Student: The target is a gamma-glutamylcyclotransferase family protein from Photobacterium.

Target sequence: MSCNVLVYGTLRAGQSNHHWLKKAGFLGACKLDNGYALYDLGLYPALIKNHDSTLPLYGEVYKVDGLTLQALDRLEEYPTLYDRHLVSTVWGKAWVYVYQLSIQGCPQIMTGDWNVYVKHRQ

Starting minibinder: SAERALRAIARRLAGGAPLSASIEEAEAARTVLSQEGPSLEDLRLAEALERYVARRIERSPGDTSDDAIDAWRLYFALSRIRREMRLRAQQ

This is the structural model for those sequences.
């Protein structure tokens, strides 16, 4: 009862919620080449499915157990705030949390890399 | 009104009430804002509350308790209120 999760925001190494993955197995860094767009919502980002996007998404893939996935679902307010999409990665299929509400007026993160973005935002 | 709900959140936070009650008040404020336009004072109060909750999250690294979940949920709600208010102010 384990699965892979691709994390791109506050759950990444060095970010505020990474400790939720303390029991998870790190598989490696990951890049999605297209299909998604990343936005700045303040303390957290929104990932939006966008078939026309050619911008990258940078993240990390972790192998998580059922208890960890349940905790992440609670943290992400699944399925109303974030839903989960299954995507292909170099580490296999992985769940990625996709924002379900409006991002109107929010800055787009053109690099697709939350860690780099927040470092330079301040 | 949105002001009444936001002030109730402020009082609950100052009094140490569970964050879950403030989440309900934030959702009530957002519902009222969808029906009525915000005032400048509503925006100022919402932004102040958002900053307060953000600081609380930042000062509690490593927390995996229900309080941490509720703090993020409250932050999610307040950030939506702030974004909705700012979009309406631009129109």
């Amino acid at each position: 009862m384990s699965c892979n999760v691709l994390v791109y925001g506050t759950l990444r190494a060095g970010q505020s919620n990474h400790h939720w993955l303390k029991k998870a197995g790190f598989l490696g860094a990951c890049k999605l080449d297209n299909g998604y767009a990343l936005y700045d919502l303040g303390l957290y980002p929104a990932l939006i499915k966008n078939h026309d996007s050619t911008l990258p998404l940078y993240g990390e893939v972790y192998k998580v157990d059922g208890l960890t996935l349940q905790a992440l679902d609670r943290l992400e307010e699944y399925p109303t705030l974030y839903d989960r999409h299954l995507v292909s990665t170099v580490w296999g299929k992985a769940w990625v949390y996709v924002y379900q509400l409006s991002i109107q007026g929010c800055p787009q993160i053109m690099t697709g890399d939350w860690n780099v973005y927040v470092k330079h935002r301040q | 009104s949105a002001e009444r709900a936001l002030r109730a959140i402020a009082r609950r936070l100052a009094g140490g009430a569970p964050l879950s009650a403030s989440i309900e008040e934030a959702e009530a404020a957002r519902t009222v804002l969808s029906q009525e336009g915000p005032s400048l004072e509503d925006l100022r109060l919402a932004e102040a509350l958002e900053r307060y909750v953000a600081r609380r999250i930042e000062r509690s690294p490593g927390d995996t308790s229900d309080d941490a979940i509720d703090a993020w949920r409250l932050y999610f709600a307040l950030s939506r209120i702030r974004r909705e208010m700012r979009l309406r102010a631009q129109q």

Tutor: Every structure and outcome here comes from prediction rather than measurement.

Student: The first trial is L87N, in the binder's fourth helix. What happens?

Tutor: Predicted affinity stays about the same. Leucine rests against target Q104, and asparagine keeps that contact while adding a hydrogen bond to its backbone. The new bond may only repay the cost of taking a polar group out of water. The starting sequence remains the working design.

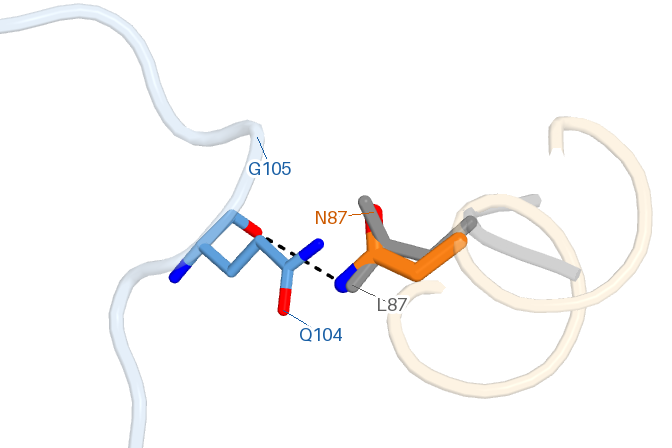
L87N beside target Q104 and G105, with the old side chain gray, the new one orange and target residues blue. Dashes in these pictures mark polar contacts in a single prediction; a bond that most other predictions lack is treated as absent in the text.

Student: What about I69Q, earlier in that helix?

Tutor: It comes out far behind in the prediction, so I69 stays. Isoleucine nestles against target W20, R74 and L75. The glutamine variant cannot be placed reliably, leaving its contacts unknown, but a polar amide probably suits this largely greasy patch poorly.

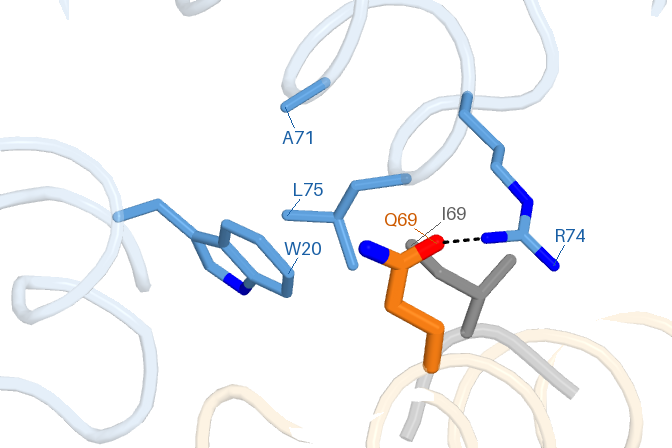
I69Q with target W20, A71, R74 and L75.

Student: How does L87A fare?

Tutor: It is level in the prediction, and is not kept. Alanine still reaches target Q104, and binder R83 gains a hydrogen bond to target Y44. Leucine's extra bulk seems to contribute little here.

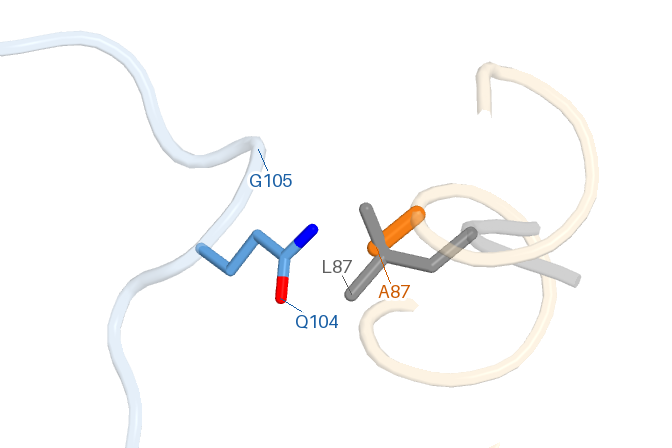
L87A near target Q104 and G105.

Student: And F76Q, in the middle of helix 4?

Tutor: That is a large predicted loss, and F76 stays. Glutamine touches target Y44 and L81, as phenylalanine does, but other contacts disappear: binder A54 with target L43, binder R83 with target L41, and the hydrogen bond from binder S79 to target Y44. The broad aromatic ring may seat the helix so that those contacts can form.

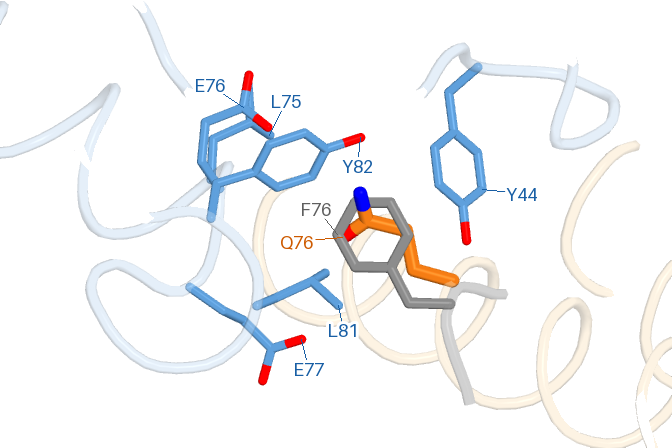
F76Q among target residues including Y44, L81 and Y82.

Student: What does P61R do, in the loop before helix 4?

Tutor: Predicted affinity increases. Proline has no consistent contact with the target, whereas arginine lies against target S16. The gain could come from that contact or from freeing the backbone of proline's ring constraint. P61R joins the working design.

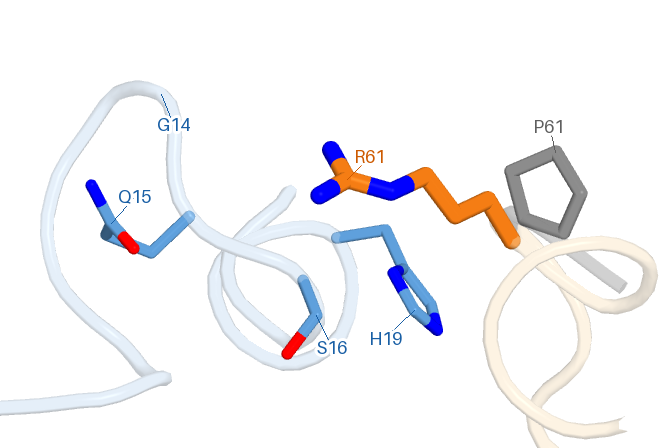
P61R beside target G14, Q15, S16 and H19.

Student: Back in helix 4, what comes of Y75S?

Tutor: It is a far poorer predicted binder, so Y75 is retained. Tyrosine presses against target L43 and Y44 and hydrogen-bonds to the L43 backbone. The serine variant yields no trustworthy arrangement of the complex. Serine also has a hydroxyl, but presumably lacks the reach and surface to replace the ring.

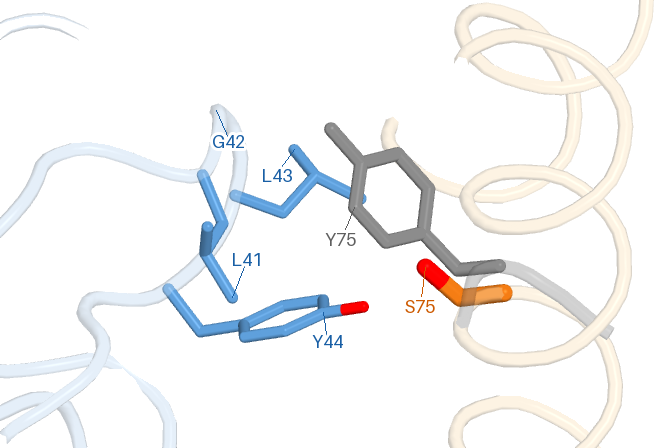
Y75S with target L41, G42, L43 and Y44.

Student: How does L87N do now that the binder carries R61?

Tutor: Again there is no clear predicted change. Asparagine preserves leucine's contact with target Q104 and adds the same backbone hydrogen bond, which shows that an extra bond need not improve a design. L87 stays.

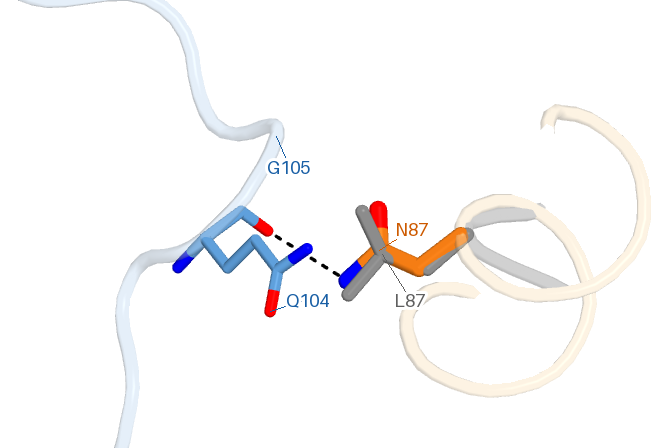
L87N next to target Q104 and G105.

Student: And R82T, also in helix 4?

Tutor: The prediction is essentially unchanged. Arginine only grazes target L41 and G42, and threonine makes no lasting contact, so there is apparently little to lose. The working design keeps R82.

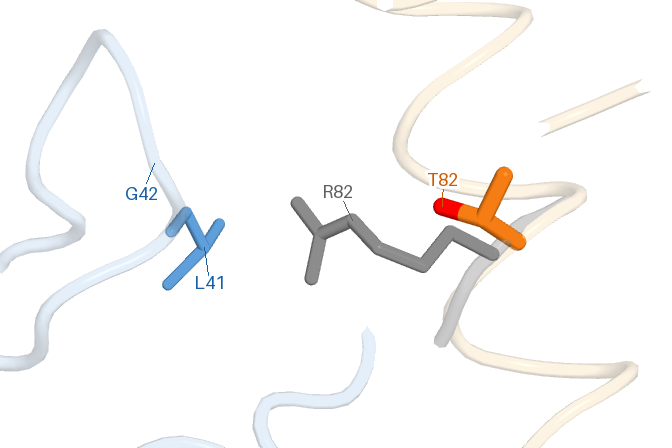
R82T near target L41 and G42.

Student: What about the loop mutation D63V?

Tutor: Predicted affinity holds steady. Both residues make a backbone hydrogen bond with target H19, which may explain why such different side chains are tolerated. Binder R61 gains a hydrogen bond to the backbone of target G14, and binder T64 now touches target H19, but the mutation is not carried forward.

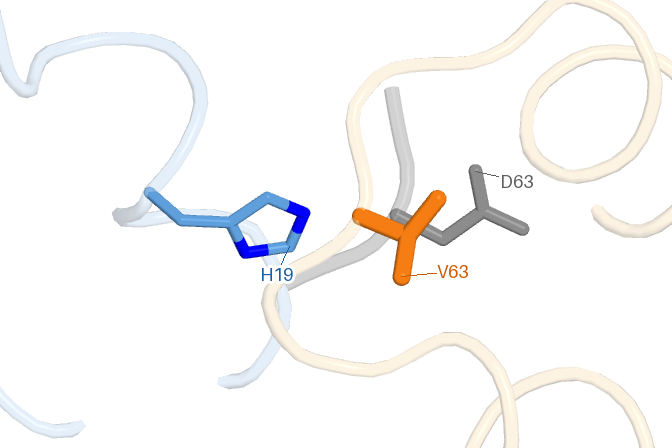
D63V beside target H19.

Student: What happens one residue along, with T64D?

Tutor: It comes out behind in the prediction and is dropped. Aspartate keeps threonine's contact with target W20 and adds a salt bridge to target K22, so the contacts do not explain the loss. One possibility is that partly burying a charge beside tryptophan costs more than the bridge returns.

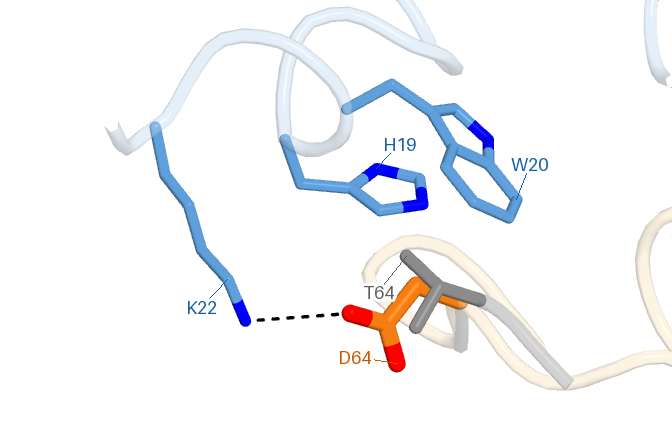
T64D with target H19, W20 and K22.

Student: How does R83I turn out, in helix 4?

Tutor: It is a better predicted binder. Arginine touches target L41 and hydrogen-bonds to target Y99, while isoleucine sits against target L41 and C106. Binder R80 takes over the bond to Y99 and adds one to the backbone of target S102, and binder S79 settles against target Y44. A compact hydrophobic side chain seems to fit this spot while leaving the polar partners to R80. R83I enters the working design alongside P61R.

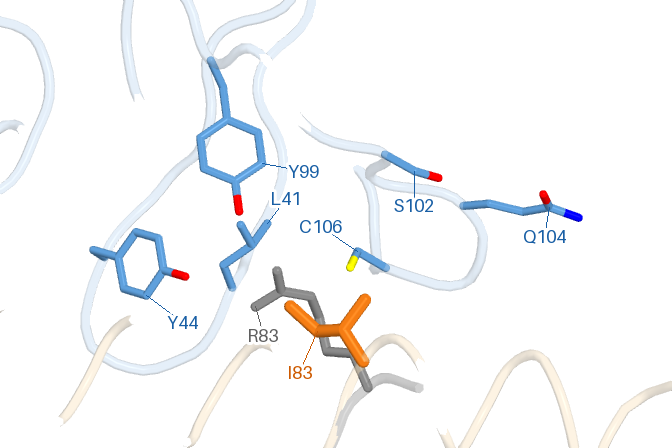
R83I among target residues including L41, Y99, S102 and C106.

Student: What does I69V do?

Tutor: It roughly ties in the prediction, so I69 remains. In the working design isoleucine touches target W20 and R74, and valine reaches both. Binder R73 trades its salt bridge with target E77 for a hydrogen bond to the backbone of target R74. Taken with I69Q, this suggests that hydrophobic character matters more here than exact size.

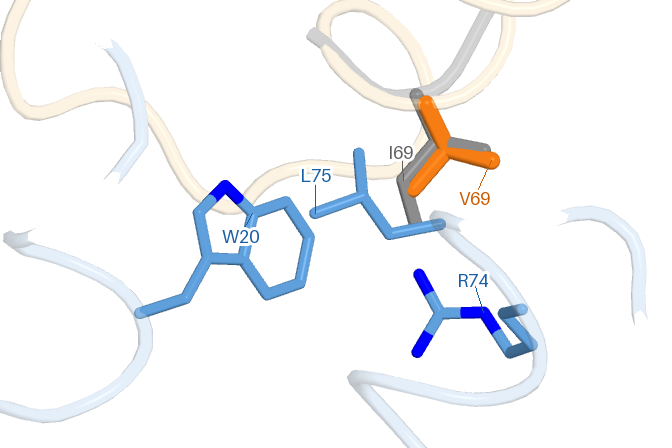
I69V with target W20, R74 and L75.

Student: And reversing a loop charge with R61E?

Tutor: Predicted affinity hardly moves, and R61 stays. By now arginine only brushes target G14, Q15, S16 and H19, and glutamate finds no stable partner. Since either charge is tolerated, the earlier gain may owe more to removing proline than to adding arginine.

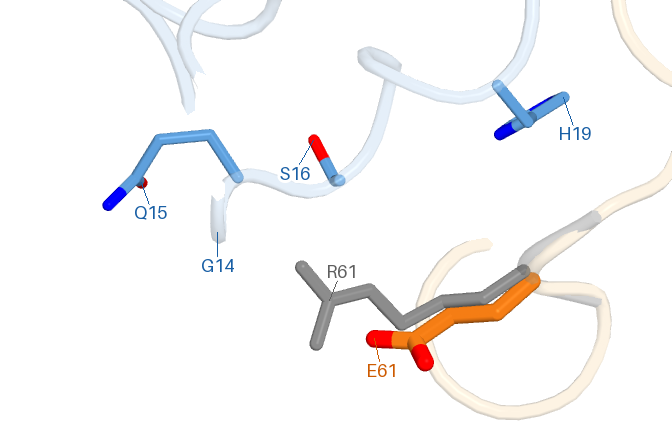
R61E near target G14, Q15, S16 and H19.

Student: What is the result of R80N, in helix 4?

Tutor: Predicted affinity decreases. Asparagine keeps the hydrogen bond to target Y99, but loses arginine's contact with target L101 and its bond to the backbone of target S102. It is probably too short to span all three, and R80 is kept.

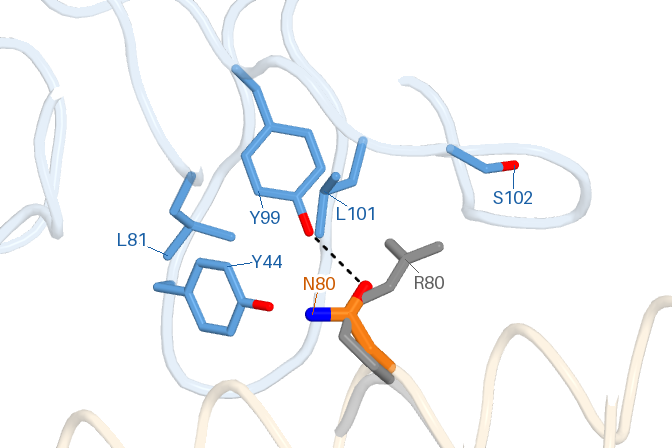
R80N among target residues including Y99, L101 and S102.

Student: How about W72H, in the same helix?

Tutor: That brings a predicted loss. Tryptophan hydrogen-bonds to target N17 and fits against target N17, L43, Y44 and L75. Histidine bonds to both N17 and Y44, but packs only against Y44 and L75. Elsewhere, binder S79 loses its hold on target Y44, and binder I83 leaves target L41. New contacts from binder I69 to target L75 and binder F76 to target Y82 do not make up the difference. The smaller ring likely underfills the site, and it is not adopted.

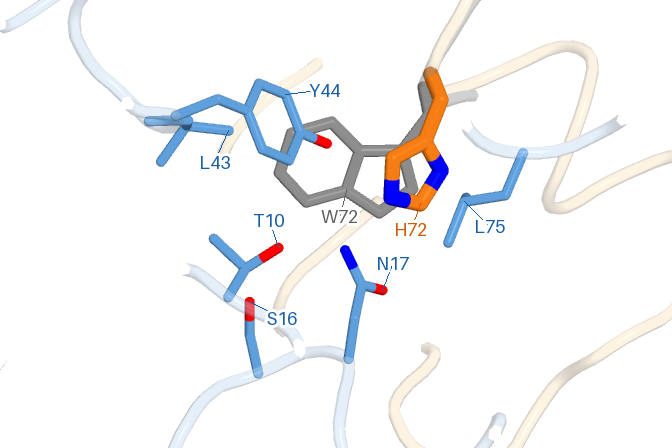
W72H with target residues including N17, L43, Y44 and L75.

Student: And W72Y?

Tutor: It falls far behind in the prediction, so W72 stays. Tyrosine retains the hydrogen bond to target N17 and touches N17 and L75, but loses target L43 and Y44. The salt bridge from binder R73 to target E77 also goes, as does the packing of binder S79 against Y44. Both replacements keep the N17 bond, which suggests that tryptophan's broad shape is what they lack.

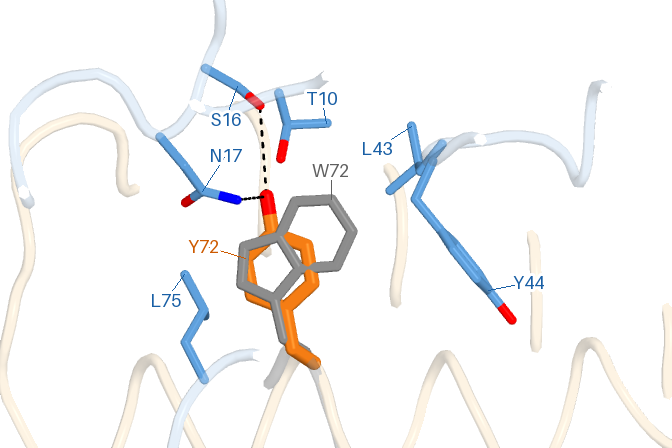
W72Y with target residues including N17, L43, Y44 and L75.

Student: What does D63E change in the loop?

Tutor: It is a comparable predicted binder, and D63 remains. The backbone hydrogen bond with target H19 persists with glutamate, as it does with valine, so the side chain appears to matter little.

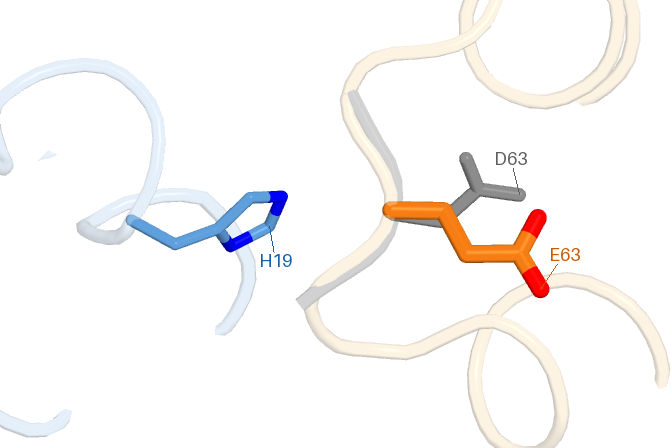
D63E beside target H19.

Student: Which design is best overall?

Tutor: The one carrying P61R+R83I. It comes out far ahead of the start in the prediction, with a confidently modelled interface.

Final sequence: SAERALRAIARRLAGGAPLSASIEEAEAARTVLSQEGPSLEDLRLAEALERYVARRIERSRGDTSDDAIDAWRLYFALSRIRIEMRLRAQQ

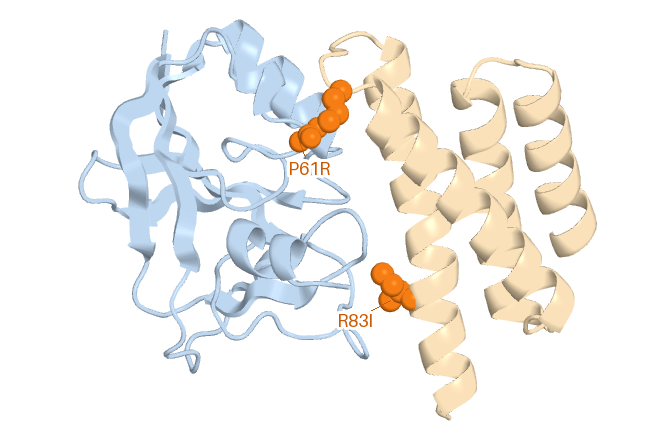
The final complex, with the target pale blue, the binder pale orange and the side chains of P61R+R83I as orange spheres.

Student: So what does this target want from a binder?

Tutor: The predictions favor an aromatic core on helix 4. That means tryptophan at 72 against target N17, L43, Y44 and L75, tyrosine at 75 reaching the backbone of target L43, and phenylalanine at 76 against target Y44 and L81. Branched hydrophobic residues flank it: isoleucine or valine at 69 by target W20, and isoleucine at 83 by target L41 and C106. At 80 they favor arginine's long reach to target Y99, L101 and S102. Binder D66 and R73 form salt bridges with target R74 and E77, and binder S79 bonds to target Y44, though no trial mutates those three.

Binder positions 63, 82 and 87 tolerate the changes tried, and 61 accepts either arginine or glutamate in place of proline. The predictions argue against shrinking the core aromatics, placing glutamine at 69 or 76, shortening 80 to asparagine, or putting aspartate at 64. Overall, they favor preserving hydrophobic fit over adding an isolated hydrogen bond or salt bridge.